Q: The target is a bacterial chemoreceptor zinc-binding domain-containing protein, from Pseudomonadota, possibly just one domain of it: MLKFLRFGRSPDSVLTTMTATTAAEIEAEVRRLDIDAAIAAEESWKVRLDAYLAGKSTEDFRPEVICFDDRCELGKWLHGPGRARLGKYTSFKLLVAEHKNFHYHASNVVSFVESGRLDKAVNLLTTDFERSSARVVELLNLLREP

The starting design is a 67-residue minibinder: VSDDDDDIERIFFILRLALEMLLDVLVKNADDDDDDDDDDDDDDFFKFLIEIVEEAAGELIKIIKKQ

Here is the predicted structure of the unmutated complex.
Amino acid sequence: MLKFLRFGRSPDSVLTTMTATTAAEIEAEVRRLDIDAAIAAEESWKVRLDAYLAGKSTEDFRPEVICFDDRCELGKWLHGPGRARLGKYTSFKLLVAEHKNFHYHASNVVSFVESGRLDKAVNLLTTDFERSSARVVELLNLLREP
Amino acid sequence: VSDDDDDIERIFFILRLALEMLLDVLVKNADDDDDDDDDDDDDDFFKFLIEIVEEAAGELIKIIKKQ
């Protein structure tokens, strides 16, 4: 968590003014987010989309719903209480942006499948989607660190 | 003591992410065979990433001068 917050500004002036109370409030908010569950949910998307590409999924994937980054549990936290406590930090802004990209790519994978462009769907799933997924997980792991 | 090494590692981590995301944006825009007519968000995102790269470079310069 502290490493997640320390990027930016002057570390000598900004970080040394963070009080124990402020640090405790941020830590309490981060603890309300189940980071392990968030990572598992992000990783489950790859498995579910692989099954969808293989024609083995019974899920009703709707690109117009999937593209919204504020409806999953991580997204609700990022756009709500997480933003309230951590929104000014650069690492948090990157996490929000990568999470949005992740949903955008997942939505486009489904759109390519529905339009019969399976080669583009596979390429997107193994390139842009995978990169966004990996960067979200990296930032969540940084947030989880003490 | 080890805080400077941790700070440098974090800055390079953020810089790598920002540069990769910038590359993704530039490659998508250069392709131009897509339907991205409503990419006002992409311009704001591009500017945001540029600001992050500038901030990361500034932090590295501060660490170098501190040494």

Where do they meet?

A: The binder's two helices lie against a largely helical surface. On the target, Leu94, Leu139 and Leu142 offer hydrophobic contact, Arg131, Arg135 and Glu138 supply charges, and the N-terminal stretch lies alongside. All structures and binding changes here are computed predictions, not observations.

Q: Consider F45Q. Does it raise, lower, or preserve binding?

A: It raises predicted binding greatly. Phe45, in the binder's second helix, rests against target Ala97, whereas Gln45 only grazes Ala97 and Asn101. A polar amide may suit this partly polar spot, though such light contact hardly explains the gain. This candidate becomes the parent.

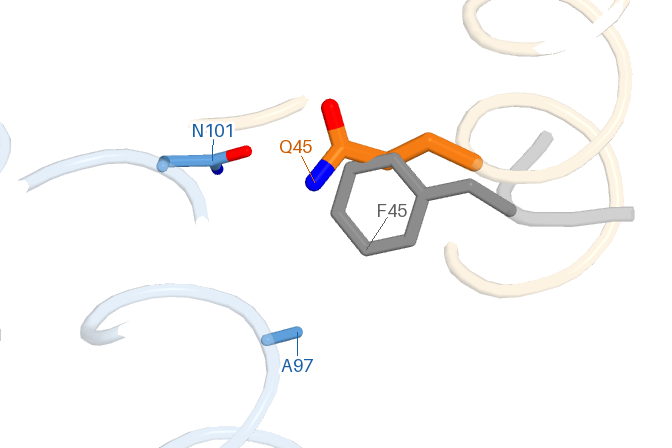
F45Q near target Ala97 and Asn101, with the old side chain gray, the new one orange and target residues blue. In every panel, a dashed line is a polar contact in that particular model; the text goes by what most predictions agree on, which may be fewer bonds.

Q: Tell me what M21Q+A56F does to affinity.

A: Predicted affinity falls sharply. In the parent, first-helix Met21 lies against target Leu94, Glu98 and Arg135, and second-helix Ala56 against target Phe7. The candidate has no reliable bound structure, and either added polarity or added bulk could be responsible.

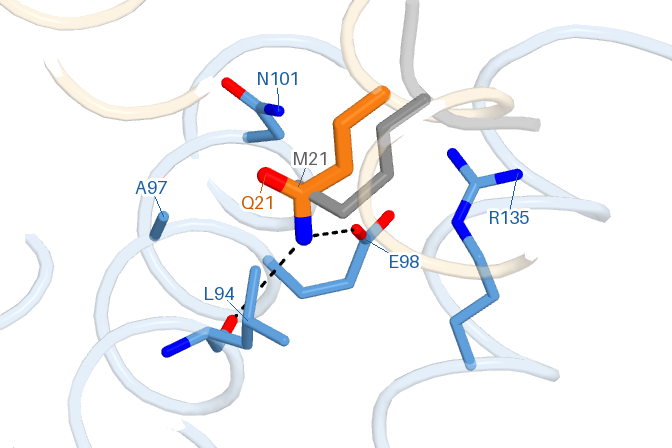
M21Q with target Leu94, Glu98 and Arg135.

Q: Does the binder bind better with I52L?

A: No, it is predicted to bind far worse. Ile52, in the second helix, sits against target Thr90 and Leu94; with leucine, the binder cannot be confidently placed. Both are hydrophobic, so the position of the side chain's branch probably matters.

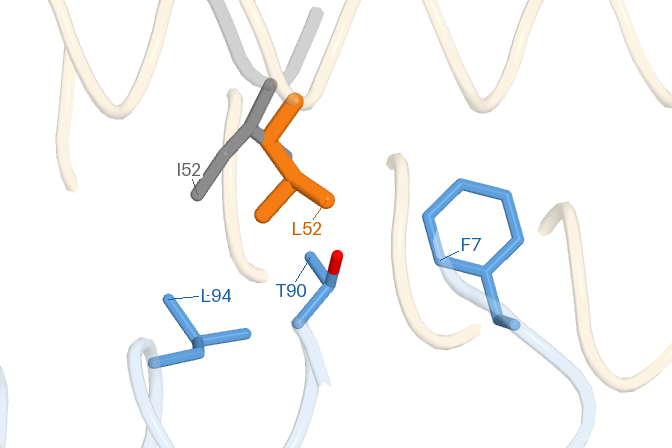
I52L with target Thr90 and Leu94.

Q: Consider R16F. Is binding raised, lowered or preserved?

A: Lowered greatly, in the predictions. First-helix Arg16 forms a salt bridge with target Glu138, which phenylalanine cannot do, and the binding arrangement becomes uncertain.

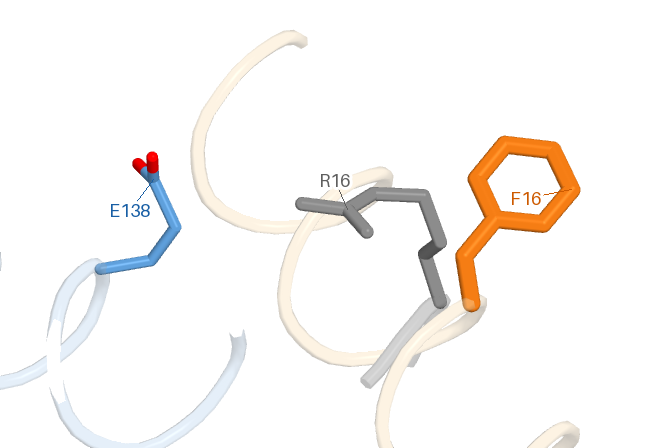
R16F with target Glu138.

Q: What does F48Q+E59I do to affinity?

A: Computed affinity drops steeply. In the second helix, Phe48 covers target Lys93 and Leu94, and Glu59 touches target Phe7. No dependable complex emerges with the pair. Losing the aromatic ring may be costly, but the effects cannot be separated.

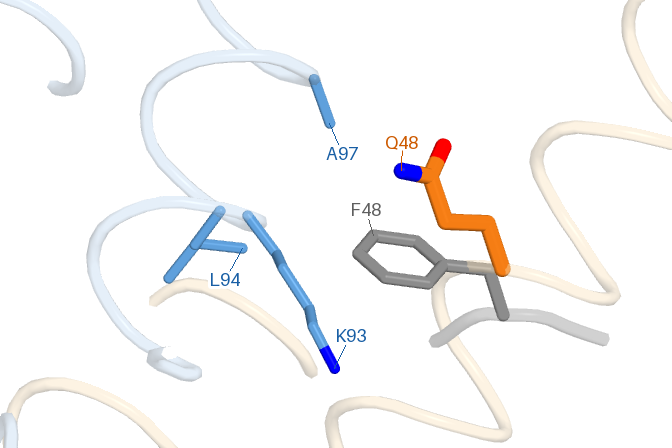
F48Q with target Lys93, Leu94 and Ala97.

Q: Is binding better with D7A+D39A?

A: No, it is predicted to be about the same, and the parent stays. First-helix Asp7 loses its salt bridge to target Arg6, which therefore seems dispensable. Binder position 39, in the loop, has no lasting target contact either way.

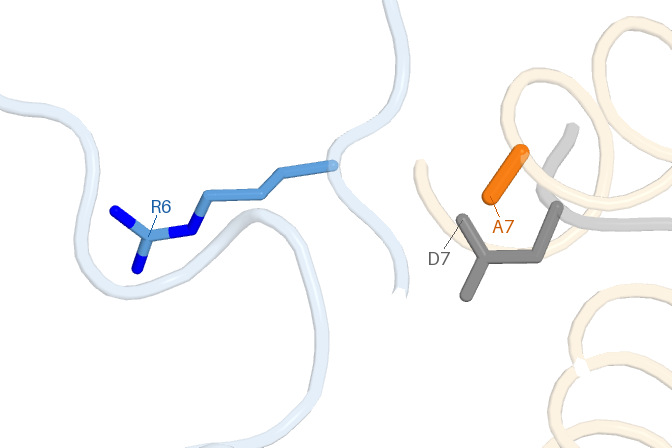
D7A with target Arg6.

Q: Consider F48W. Does binding rise, fall or hold?

A: Predicted binding falls. Trp48 keeps phenylalanine's contacts with target Lys93 and Leu94 and also reaches Ala97. The larger ring may fit less comfortably, but the contacts alone do not explain the loss.

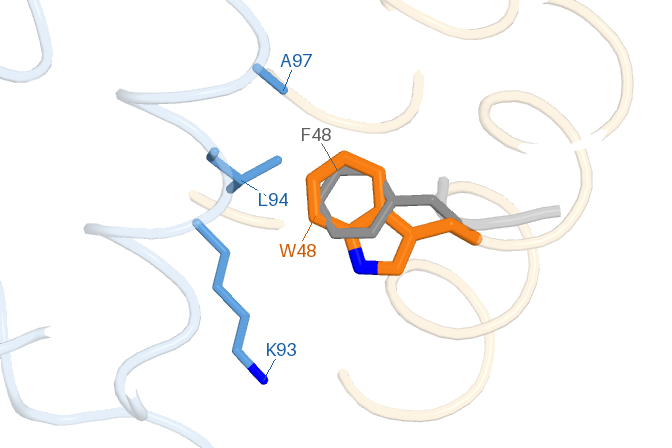
F48W with target Lys93, Leu94 and Ala97.

Q: Tell me how E20M affects affinity.

A: It lowers modelled affinity greatly. First-helix Glu20 lies along target Arg135 and pairs with its charge. Methionine offers length without charge, and the binder's placement becomes unreliable, suggesting that the salt bridge matters.

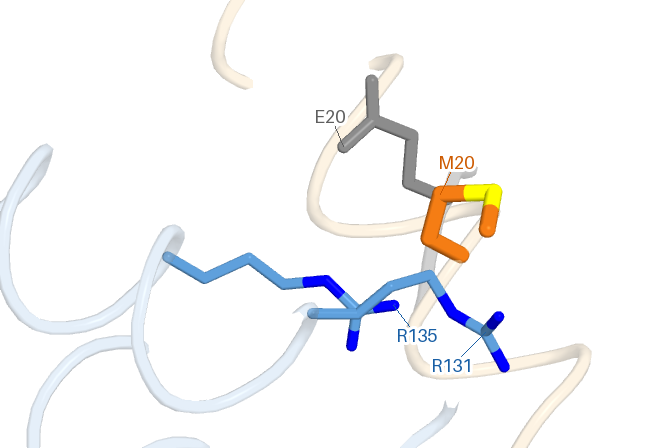
E20M with target Arg131 and Arg135.

Q: Does the binder bind better with L17I?

A: Yes, better by prediction. First-helix Leu17 touches target Arg135 and Leu139; Ile17 keeps Arg135 and trades Leu139 for Leu94. Branching nearer the backbone may fit better here. Elsewhere, binder Asp7 loses its salt bridge and Ala56 loosens from target Phe7. This becomes the parent.

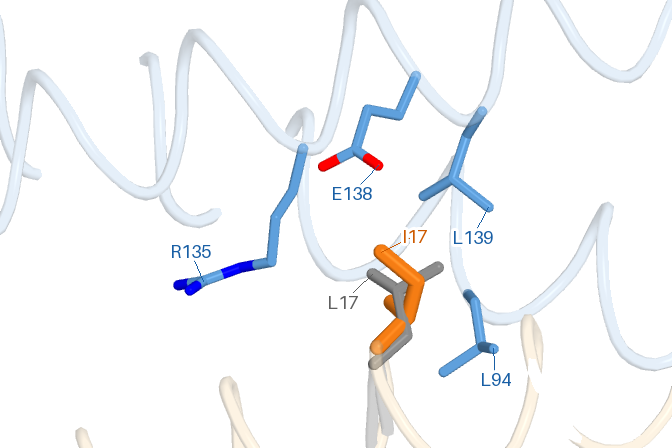
L17I with target Leu94, Arg135 and Leu139.

Q: Consider A56I. Does it raise, lower, or preserve binding?

A: It roughly preserves predicted binding. Ala56 only brushes target Phe7, while Ile56 settles against Thr90. Binder Ile14 and Ile17 shift from target Leu94 toward Leu142 and Leu139 respectively, so gains and losses may cancel. The parent stays.

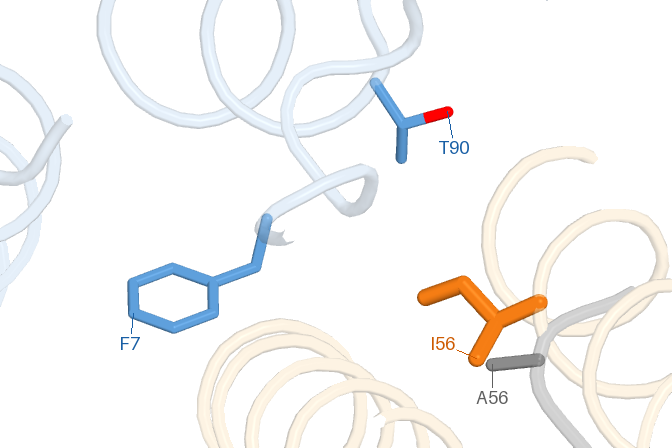
A56I with target Phe7 and Thr90.

Q: What does I52W+E54H do to affinity?

A: It is expected to lower it greatly. Trp52 retains the contacts with target Thr90 and Leu94 and adds a hydrogen bond to the Thr90 backbone, while binder Ile14 and Ile17 leave Leu94. Second-helix position 54 has no stable target contact before or after. Tryptophan may distort the fit, but a histidine effect cannot be excluded.

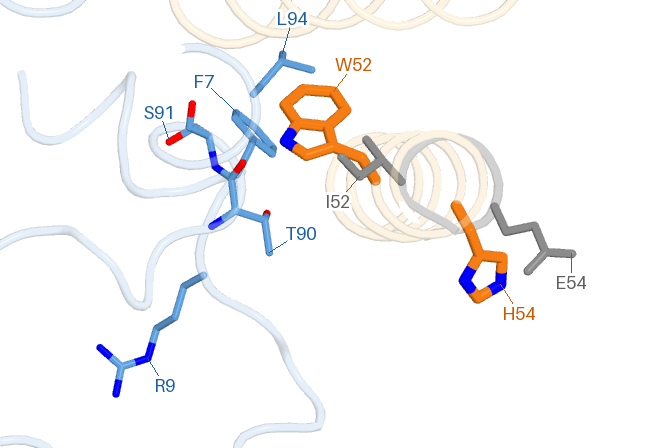
I52W+E54H with target Thr90, Ser91 and Leu94.

Q: Is binding better with R16H?

A: No, it is predicted to be worse. Arginine's salt bridge to target Glu138 gives way to a glancing contact. Histidine is shorter and mostly neutral, so, as with phenylalanine, the missing charge pair is the likely cause.

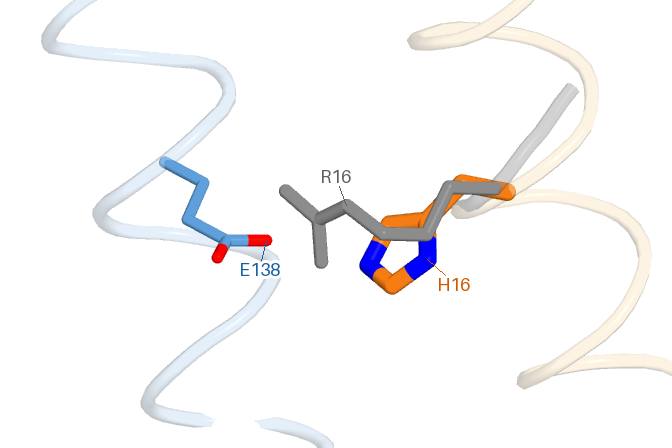
R16H with target Glu138.

Q: Consider D24I. Does binding rise, fall or hold?

A: It falls sharply in the predictions. First-helix Asp24 forms salt bridges with target Arg131 and Arg135. Isoleucine cannot complement those charges, and no trustworthy bound structure results.

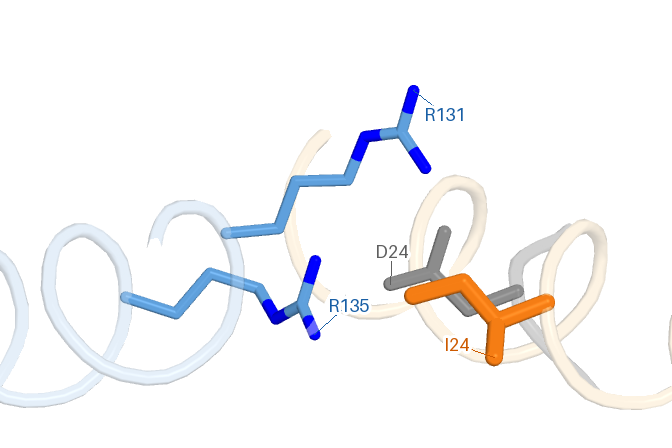
D24I with target Arg131 and Arg135.

Q: Tell me what R10K+D24N does to affinity.

A: It lowers predicted affinity. First-helix Arg10 touches target Lys3 and hydrogen-bonds to its backbone; Lys10 instead meets Leu142 and the Glu145 backbone. Asn24 loses the salt bridges and only skims target Arg135, against which binder Ile17, Glu20 and Met21 no longer pack. The lost charge is a plausible cause, though neither substitution is isolated.

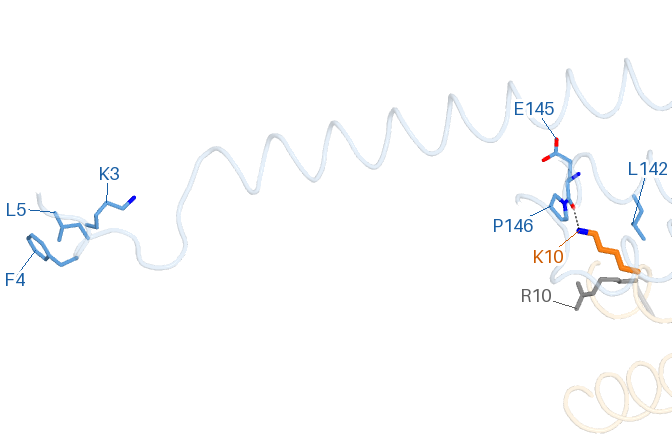
R10K with target Lys3, Leu142 and Glu145.

Q: Does the binder bind better with D24Q?

A: No, modelled binding is worse. Gln24 hydrogen-bonds to target Arg135 but cannot form aspartate's salt bridges. Every neutral replacement at this position accompanies a loss, which points to a need for negative charge.

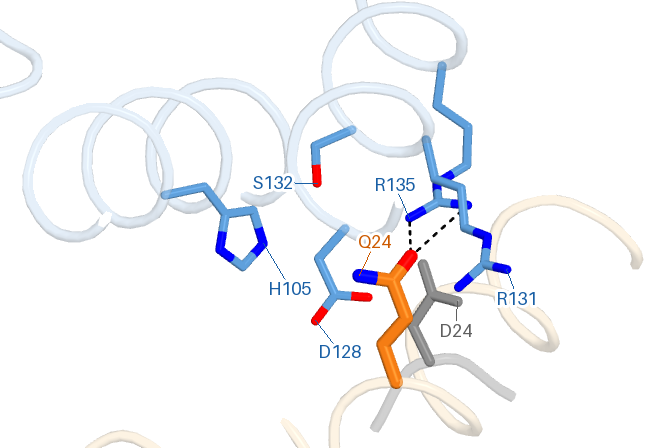
D24Q with target Arg131 and Arg135.

Q: Consider I11K+A56I. Is binding raised, lowered or preserved?

A: Raised, according to the predictions. First-helix Ile11 touches target Leu5, whereas Lys11 has no persistent partner. Position 56 trades a faint contact with target Phe7 for one with Thr90, and binder Ile14 and Ile17 again shift toward Leu142 and Leu139. Since A56I alone changes little, I11K appears to help, by itself or in combination, perhaps because lysine tolerates solvent better. Both carry into the new parent.

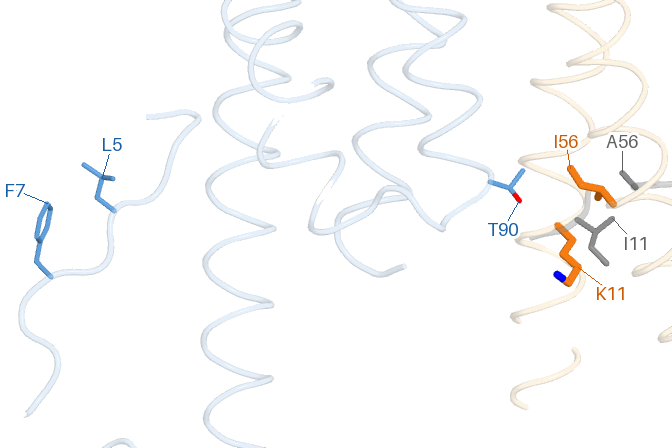
I11K+A56I with target Leu5, Phe7 and Thr90.

Q: What does I14E do to affinity?

A: It leaves predicted affinity about unchanged. First-helix Ile14 touches target Leu142; Glu14 instead meets Thr90 and hydrogen-bonds to Ser91, while binder Met21 loses Leu94. Polar contacts may offset the lost packing. The parent stays.

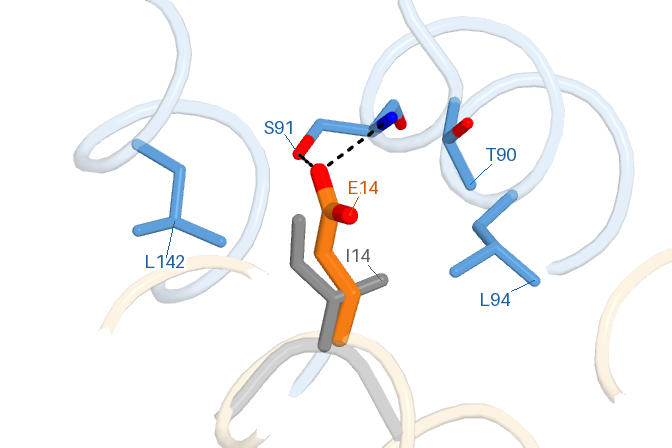
I14E with target Thr90, Ser91 and Leu142.

Q: Which design comes out best?

A: The one carrying I11K+L17I+F45Q+A56I, with a confidently modelled interface and far better predicted binding than the start: VSDDDDDIERKFFILRIALEMLLDVLVKNADDDDDDDDDDDDDDQFKFLIEIVEEIAGELIKIIKKQ

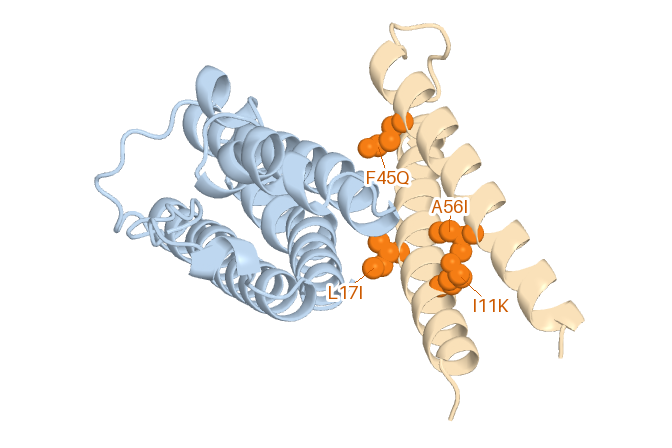
The final complex, with the target pale blue, the binder pale orange and side chains that differ from the start as orange spheres.

Q: What does this target want from a binder?

A: The predictions favor closely fitted hydrophobic side chains beside complementary charges. In the final design, binder Ala18, Met21, Phe48 and Ile52 surround target Leu94, Ile17 meets Arg135 and Leu139, and Phe13 and Ile14 cover Leu142. Shape appears to matter: isoleucine is preferred to leucine at 17 and 52, and phenylalanine to tryptophan at 48.

They also favor acidic Glu20 and Asp24 facing target Arg135, with Asp24 also reaching Arg131, and basic Arg16 facing Glu138. Polar glutamine suits binder position 45, where it ends up hydrogen-bonded to target Asn101, and lysine suits 11, at least alongside Ile56. Positions 7, 14, 39 and 56 seem more forgiving. The predictions argue against neutralizing 16, 20 or 24, and against adding bulk around target Leu94 simply to gain contact.